Q: The target is a PilZ domain-containing protein from Sphingomonadaceae, possibly a single domain of it: MIEQTVPYALAAEEDRCAPRFDVHIPSILRPSGEAGFKVIVTNLSVAGFACDVVTGMRAGARCWLTLPGLSGLQAEIVWNNHGAVGGAFSNLINEAVLATIVARYRTGG

The starting binder is a nanobody, numbered sequentially rather than by an antibody scheme: DVQLQASGGGSVQAGGSLRLSCVASQNLSDLDSIGWYRQVPGSQRERVALILDGKTSYAGSVEGRFTISRDNAKNSIYLQMNNLKPEDSAVYYCRASKYRFYWGQGTQVTVSS

This is the structural model for those sequences.
């Protein structure tokens, strides 16, 4: 067994220091090979997201997150906790793109 | 803005039941999500039940004992809590979302042994 942790899990934990923004973004989450469904992204950073969603997806599931105005972003589910899901993007979101999204959807509380 | 008013809390012995109500200031169909959360002092708010996109979800600790329901005509949701346990004691909040998240005032539920 390799003692090093899965790279995306390590990146997600280390990216906890990256700015995370509280947001309310109606979006589409699509498990790979399946139809997408409505979610509400509640937290967003360059490395990942959390969303409100009712789904049976488990950690490790590959998926695509489509934010308004963007092409789908490839991601993997990190945790699922009864109506909330956290995921890590396969590639970091460009900071300028993130800033534009956050400016539009950031919640004040 | 969405205004929410929660009520129906109280004290009950273990094994008992309570029904919480939450009235929204807008039609429920206009909201992106609505649900119930709870909090014990010193802890983060915990999701109890959520309605989103016509689907419902429950925390594992309450599944089978709690039922969320809605009455669109009264702009209300309810949380029927059966077989209550001391660990269900908390302040219960309703939360809705539309452009942002809105919280109701809490209602205390106390379950004694």
């Amino acid at each position: 067994m390799i003692e090093q942790t899965v790279p995306y899990a390590l990146a997600a934990e280390e990216d906890r220091c990256a700015p995370r923004f509280d947001v309310h973004i109606p979006s589409i989450l699509r498990p790979s090979g399946e139809a997408g469904f409505k979610v509400i992204v509640t937290n967003l950073s360059v490395a990942g997201f959390a969303c409100d969603v009712v789904t049976g997806m488990r950690a490790g599931a590959r998926c695509w997150l489509t934010l308004p105005g963007l092409s789908g972003l490839q991601a993997e589910i990190v945790w699922n906790n009864h109506g909330a899901v956290g995921g890590a993007f396969s590639n970091l979101i460009n900071e300028a793109v993130l800033a534009t999204i956050v400016a539009r959807y950031r919640t004040g509380g | 803005d969405v205004q929410l008013q929660a009520s129906g809390g109280g004290s009950v012995q273990a094994g008992g039941s309570l029904r919480l109500s939450c009235v929204a200031s807008q039609n429920l169909s206009d909201l992106d999500s609505i649900g119930w959360y709870r909090q014990v002092p010193g802890s983060q708010r915990e999701r109890v039940a959520l309605i989103l996109d016509g689907k419902t979800s429950y925390a594992g600790s309450v599944e089978g004992r709690f039922t969320i329901s809605r009455d669109n005509a009264k702009n209300s949701i309810y949380l029927q809590m059966n077989n209550l346990k001391p660990e269900d004691s908390a302040v219960y909040y309703c939360r809705a979302s539309k452009y942002r998240f809105y919280w109701g005032q809490g209602t205390q539920v106390t379950v004694s042994s």

Where do they meet?

A: On target strands carrying Lys38, Ile40, Thr42 and Asp52, and loops carrying His24, Val54 and Gly83. The binder uses all its CDR loops, while its framework Arg47 and CDR3 Arg95 form salt bridges with target Asp52. Every structure and outcome here is computed, not measured. Each candidate is compared with the parent, the best design so far.

Q: In CDR1, the binder's Asp32 rests against target His24 and Ile40. What does D32F do to binding?

A: Predicted binding suffers badly, and no reliable binding arrangement emerges. A rigid phenyl ring may be too bulky here, and it cannot offer the histidine a polar partner.

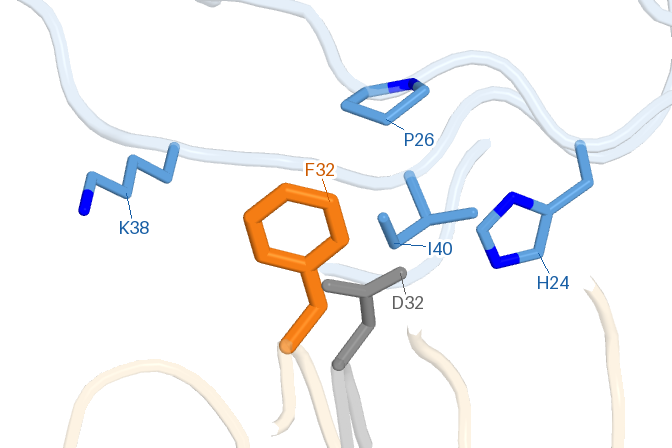
D32F near target His24, Pro26, Lys38 and Ile40, with the old side chain gray, the new one orange and target residues blue. Dashes in these pictures mark polar contacts in a single prediction; only those that persist from model to model count as bonds in the text.

Q: Ser57 in CDR2 touches target Val54 and hydrogen-bonds to the backbone of target Gly83. How does S57G alter recognition?

A: Recognition is predicted to worsen, and the binder's placement becomes uncertain. Glycine has no side chain, so it probably leaves this patch uncovered.

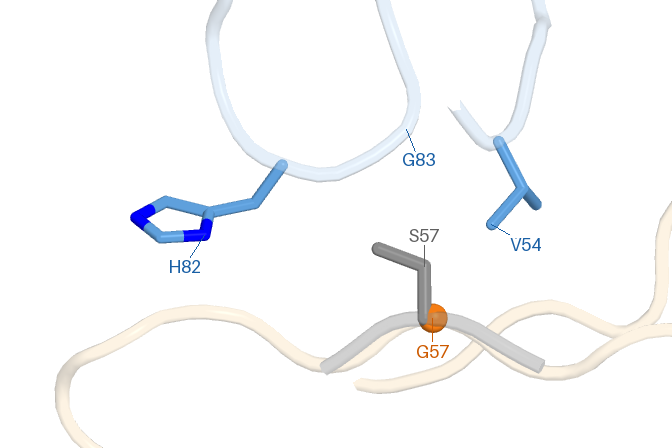
S57G, overlaid on the parent's pose, near target Val54, His82 and Gly83.

Q: Ile34 in CDR1 has no lasting contact with the target. Is I34M an upgrade?

A: Yes, a predicted upgrade, and it becomes the parent. Met34 has no lasting contact either, so the interface doesn't explain the gain. Flexible methionine might fit better within the nanobody itself.

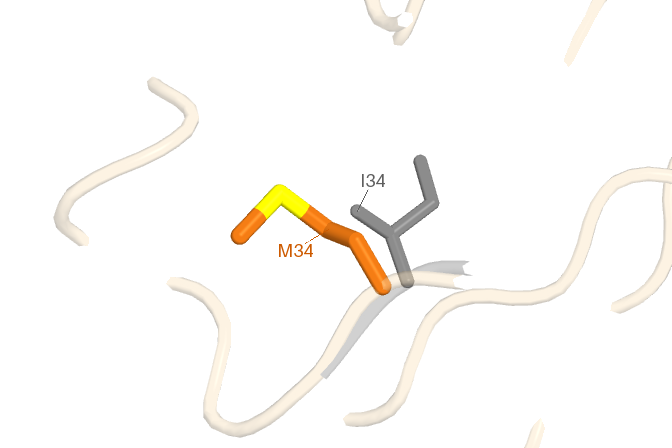
I34M, with no target residue close enough to be drawn.

Q: Leu50 in CDR2 lies against target Gly83. In CDR3, Arg95 pairs with target Asp52, and Arg100 grazes target His24 and Thr107. What is the effect of L50R/R95N/R100Q?

A: Modelled binding suffers heavily, with no dependable pose. Neutral asparagine cannot keep the salt bridge, and Arg50 puts a charge where leucine was. Either could be responsible, as could the glutamine.

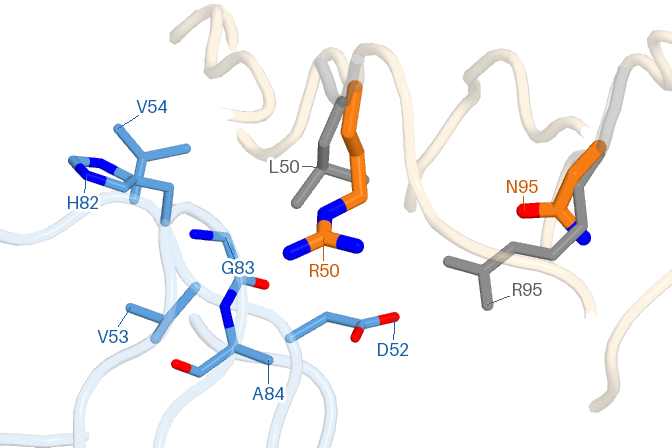
L50R and R95N, overlaid on the parent's pose, near target Asp52, Val54 and Gly83.

Q: Lys55 in CDR2 leans on target Val54. In CDR3, Tyr99 skims target His24 and Thr107, and Phe101 covers target His24 and Thr42. How does K55I/Y99S/F101K change recognition?

A: Predicted recognition is far poorer, and the complex is left unresolved. Exchanging the flat Phe101 ring for charged lysine plausibly spoils its packing, though the other mutations may contribute.

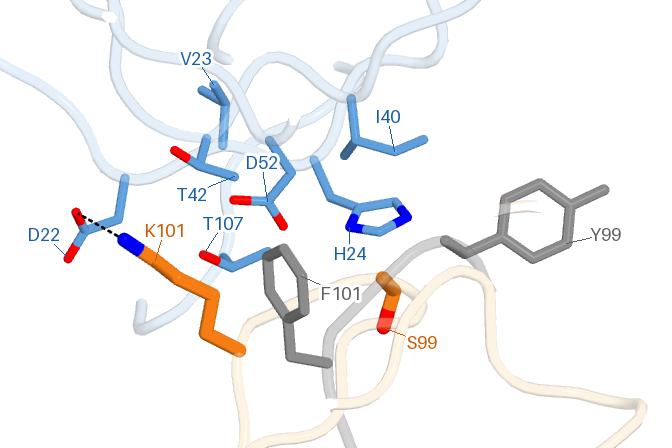
F101K and Y99S near target His24, Thr42 and Thr107.

Q: Thr56 in CDR2 only brushes target Val54, while Asp32 meets target His24 and Ile40, and Leu50 meets target Gly83. Is D32N/L50D/T56N an upgrade?

A: No, a large predicted downgrade, without a trustworthy pose. Asp50 may bring an unwelcome negative charge near target Asp52, while Asn32 removes a charge beside the histidine. Their effects can't be separated from that of T56N.

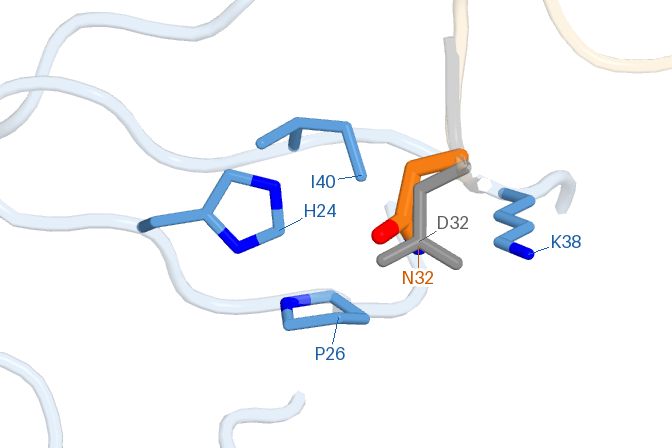
D32N, overlaid on the parent's pose, near target His24, Pro26 and Ile40.

Q: D32Y/D53E/S97Y again replaces Asp32, beside target His24 and Ile40. It also changes the binder's Asp53, in CDR2 against target Lys38, and Ser97, in CDR3 and hydrogen-bonded to target His24. How does binding respond?

A: It suffers greatly in the prediction, which finds no convincing fit. Tyrosines in place of small residues could crowd the histidine, and the longer glutamate may also sit poorly.

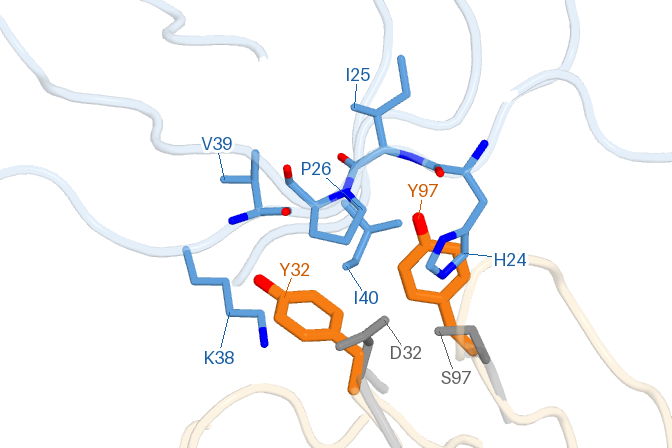
D32Y and S97Y, overlaid on the parent's pose, near target His24, Pro26 and Ile40.

Q: The binder's Leu52, in CDR2, nestles against target Ile40 and Asp52. What does L52N do to recognition?

A: Recognition is expected to worsen sharply, and the binder finds no clear position. Asparagine is similar in size but polar, which suggests that leucine's nonpolar contact with the isoleucine matters.

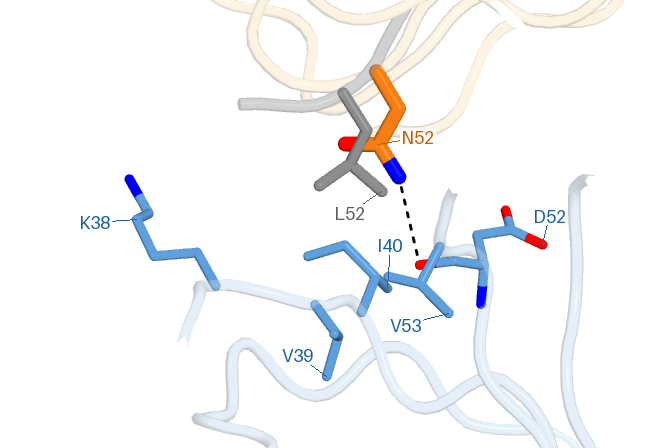
L52N near target Lys38, Ile40, Asp52 and Val53.

Q: Tyr99 makes only glancing contact with target His24 and Thr107. Is Y99G an upgrade?

A: No, a steep predicted downgrade, with no secure placement. Such faint contacts don't explain it. Glycine could change the shape or mobility of CDR3, with consequences that depend on its neighbours.

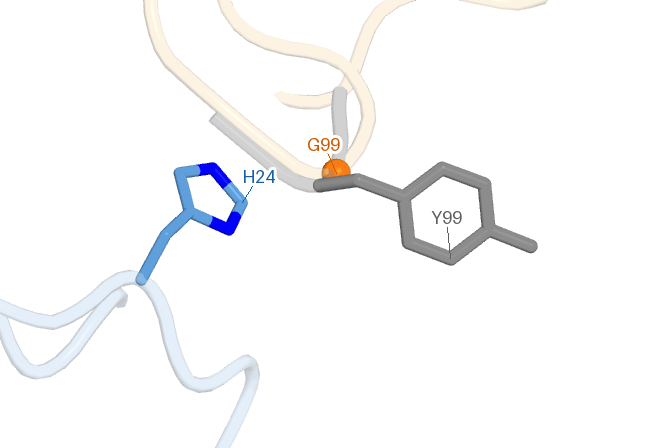
Y99G near target His24.

Q: In this parent, Ser57 touches target Val54 and hydrogen-bonds to the backbone of target His82 and Gly83. How would you characterise S57W?

A: Predicted binding improves, making this the parent. Trp57 lies across target Val54, His82 and Gly83 without the serine's hydrogen bonds. Binder Arg47 gains a hydrogen bond to the backbone of target His82, and Leu50 loosens from target Gly83. The broad indole ring probably covers these loops well enough to repay the lost bonds.

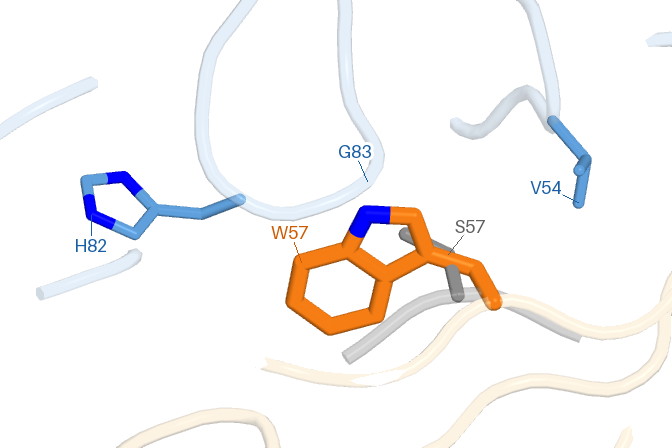
S57W near target Val54, His82 and Gly83.

Q: Asp32 still sits against target His24 and Ile40. How does D32E affect recognition?

A: Modelled recognition worsens greatly. The binder shifts, and Glu32 rests on target Pro26 instead. The charge is unchanged, so the extra methylene seems hard to accommodate in this parent.

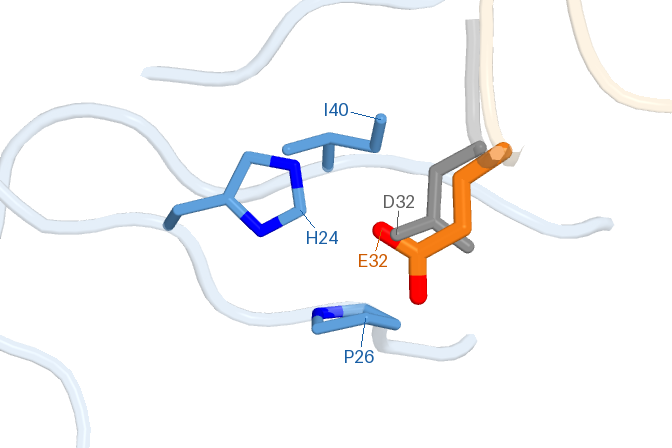
D32E near target His24, Pro26 and Ile40.

Q: Leu50 now just brushes target Val53, Val54 and Gly83. Leu52 contacts target Ile40 and Asp52, and Phe101 contacts target His24 and Thr42. Is L50G/L52E/F101H an upgrade?

A: No, a major predicted downgrade, lacking a credible pose. All these mutations reduce nonpolar surface, and Glu52 may also repel the target's Asp52. That fits the L52N result without singling out a cause.

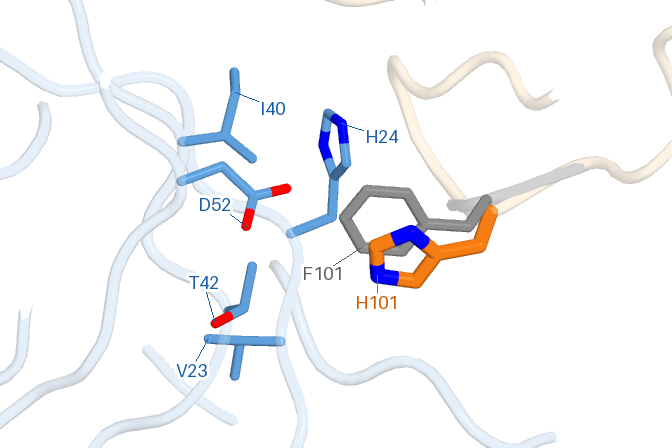
F101H, overlaid on the parent's pose, near target His24, Ile40 and Thr42.

Q: Asp32 contacts target His24 and Ile40. In CDR3, Lys98 grazes that histidine, and Tyr99 grazes it and target Thr107. What does D32E/K98L/Y99G do to binding?

A: Binding improves in the prediction, and the whole set passes into the parent. Glu32 hydrogen-bonds to target His24 and touches target Pro26, while Ser97 gives up its bond and close contact with the histidine. Leu98 has no lasting target contact, and Gly99 only skims target His24. Binder Lys55 gains a hydrogen bond to the backbone of target Val54.

D32E and Y99G each fare badly alone, the latter in an earlier parent, and K98L is never tested alone, so the credit belongs to the combination. Perhaps the altered CDR3 lets glutamate take over as the histidine's partner.

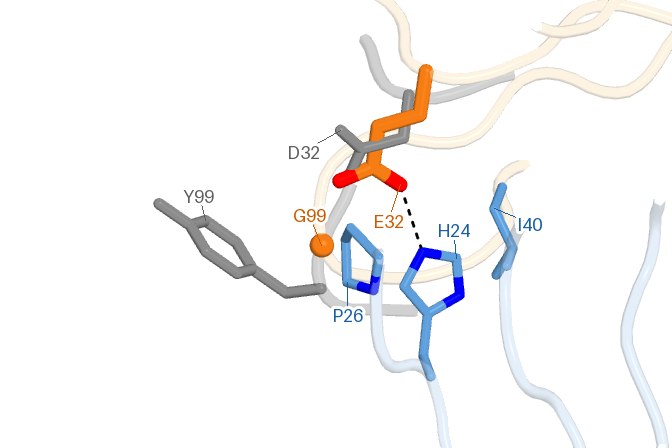
D32E and Y99G near target His24, Pro26 and Ile40.

Q: Thr56 is only in light contact with target Val54. How does T56L alter recognition?

A: Predicted recognition deteriorates severely, leaving no well-defined complex. The contacts offer little explanation. Threonine's beta-branched shape may help hold the strand between Lys55 and Trp57.

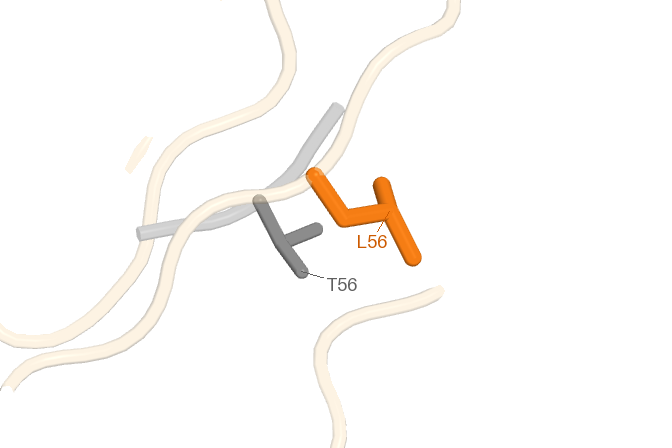
T56L, with no target residue close enough to be drawn.

Q: Leu50 now presses on target Val54, Leu52 on target Ile40, Asp52 and Val53, and Gly99 skims target His24. Is L50F/L52Y/G99I an upgrade?

A: No, the model makes it a large downgrade and cannot place the binder reliably. Aromatic rings may overfill the space the leucines occupy, or isoleucine may restrict the CDR3 backbone.

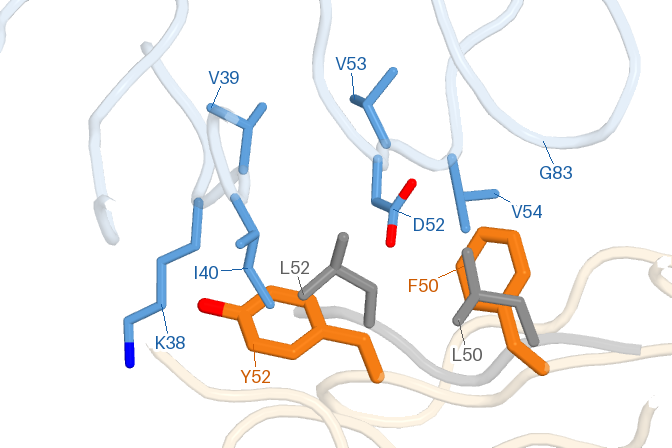
L52Y and L50F, overlaid on the parent's pose, near target Ile40, Asp52, Val53 and Val54.

Q: Lys55 touches target Val54 and bonds to its backbone. Ser97 and Arg100 brush target His24, with Ser97 also grazing target Ile40. What is the effect of K55R/S97G/R100L?

A: Computed binding suffers markedly, and the pose is uncertain. Arginine keeps the charge but may not reproduce lysine's bonding geometry. Another glycine could also loosen CDR3, so the cause stays open.

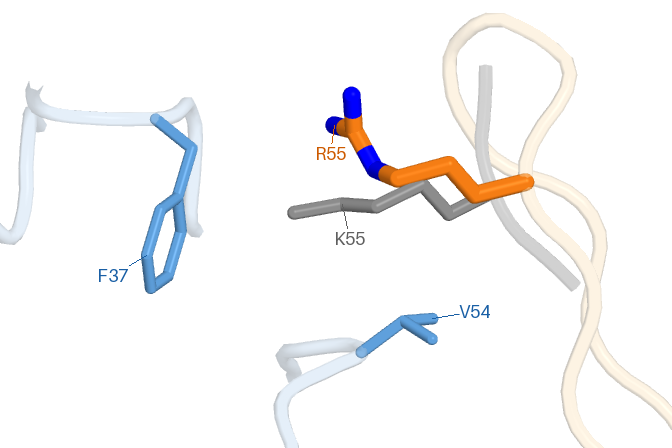
K55R, overlaid on the parent's pose, near target Phe37 and Val54.

Q: Ser33 in CDR1 lightly touches target Ile40, as Gly99 and Arg100 do target His24. How does S33A/G99D/R100Y change recognition?

A: It is predicted to become much worse, with no settled arrangement. These marginal contacts don't account for that. A changed loop shape, or CDR3's shift toward negative charge, might.

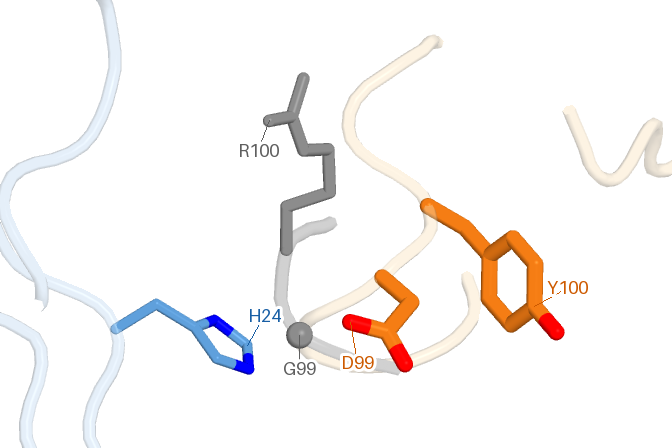
R100Y and G99D, overlaid on the parent's pose, near target His24.

Q: Trp57 spans target Val54, His82 and Gly83. Is W57N an upgrade?

A: No, a large predicted downgrade. Asn57 reaches the same residues and binder Arg47 gains contact with target Gly83, but Lys55 loses its hydrogen bond to target Val54. A small amide probably covers the patch less well than indole, even with the same neighbours.

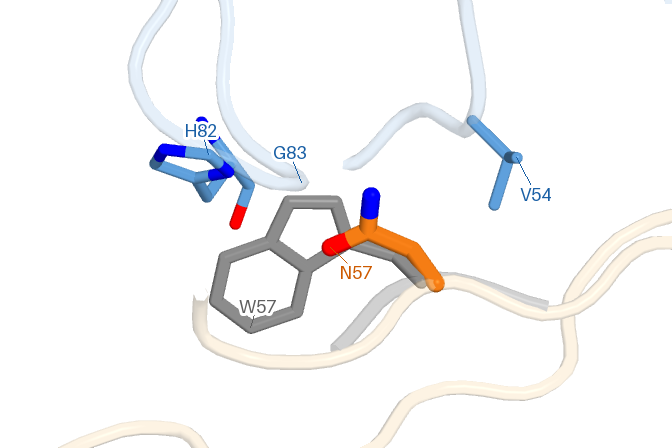
W57N near target Val54, His82 and Gly83.

Q: Which design is best overall?

A: The one carrying D32E/I34M/S57W/K98L/Y99G: DVQLQASGGGSVQAGGSLRLSCVASQNLSDLESMGWYRQVPGSQRERVALILDGKTWYAGSVEGRFTISRDNAKNSIYLQMNNLKPEDSAVYYCRASLGRFYWGQGTQVTVSS

It is predicted to bind far better than the starting nanobody, although confidence in its interface is only moderate.

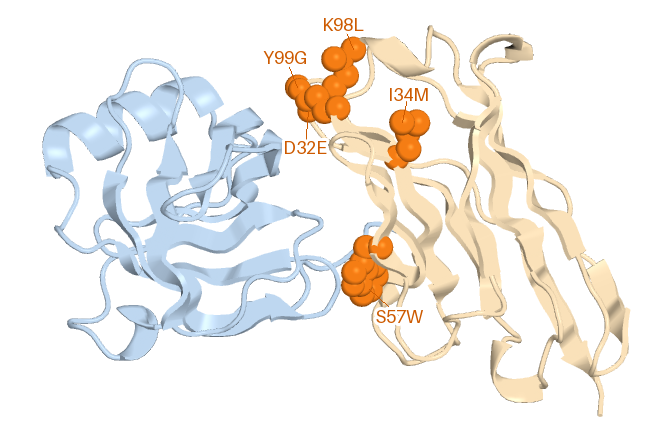
The whole final complex, with the target pale blue, the binder pale orange and side chains that differ from the start as orange spheres.

Q: What does this target want from a binder?

A: The predictions favor nonpolar coverage from CDR2. The binder's Leu52 meets target Ile40, Asp52 and Val53, Leu50 meets target Val54, and the broad Trp57 ring spans target Val54, His82 and Gly83. From CDR3, aromatic Phe101 covers target His24 and Thr42.

Polar contacts accompany this packing. Positively charged Arg47 and Arg95 pair with target Asp52, and Arg47 also bonds to the backbone of target His82 and Gly83. Binder Asp53 touches target Phe37 and bonds to the backbone of target Lys38, while Lys55 bonds to that of target Val54. Glu32 partners target His24, but is favored only alongside Leu98 and Gly99. Met34 helps without a lasting contact. Direct evidence for the interface is strongest at binder positions 32, 52 and 57, since Arg47 is never varied and positions 50, 53, 55, 95 and 101 change only in groups.

The predictions argue against an aromatic ring at binder position 32, a polar replacement for Leu52, glycine or asparagine at 57, and leucine at 56. They also caution against treating lightly touching residues as free to change, or judging a mutation apart from the loops around it.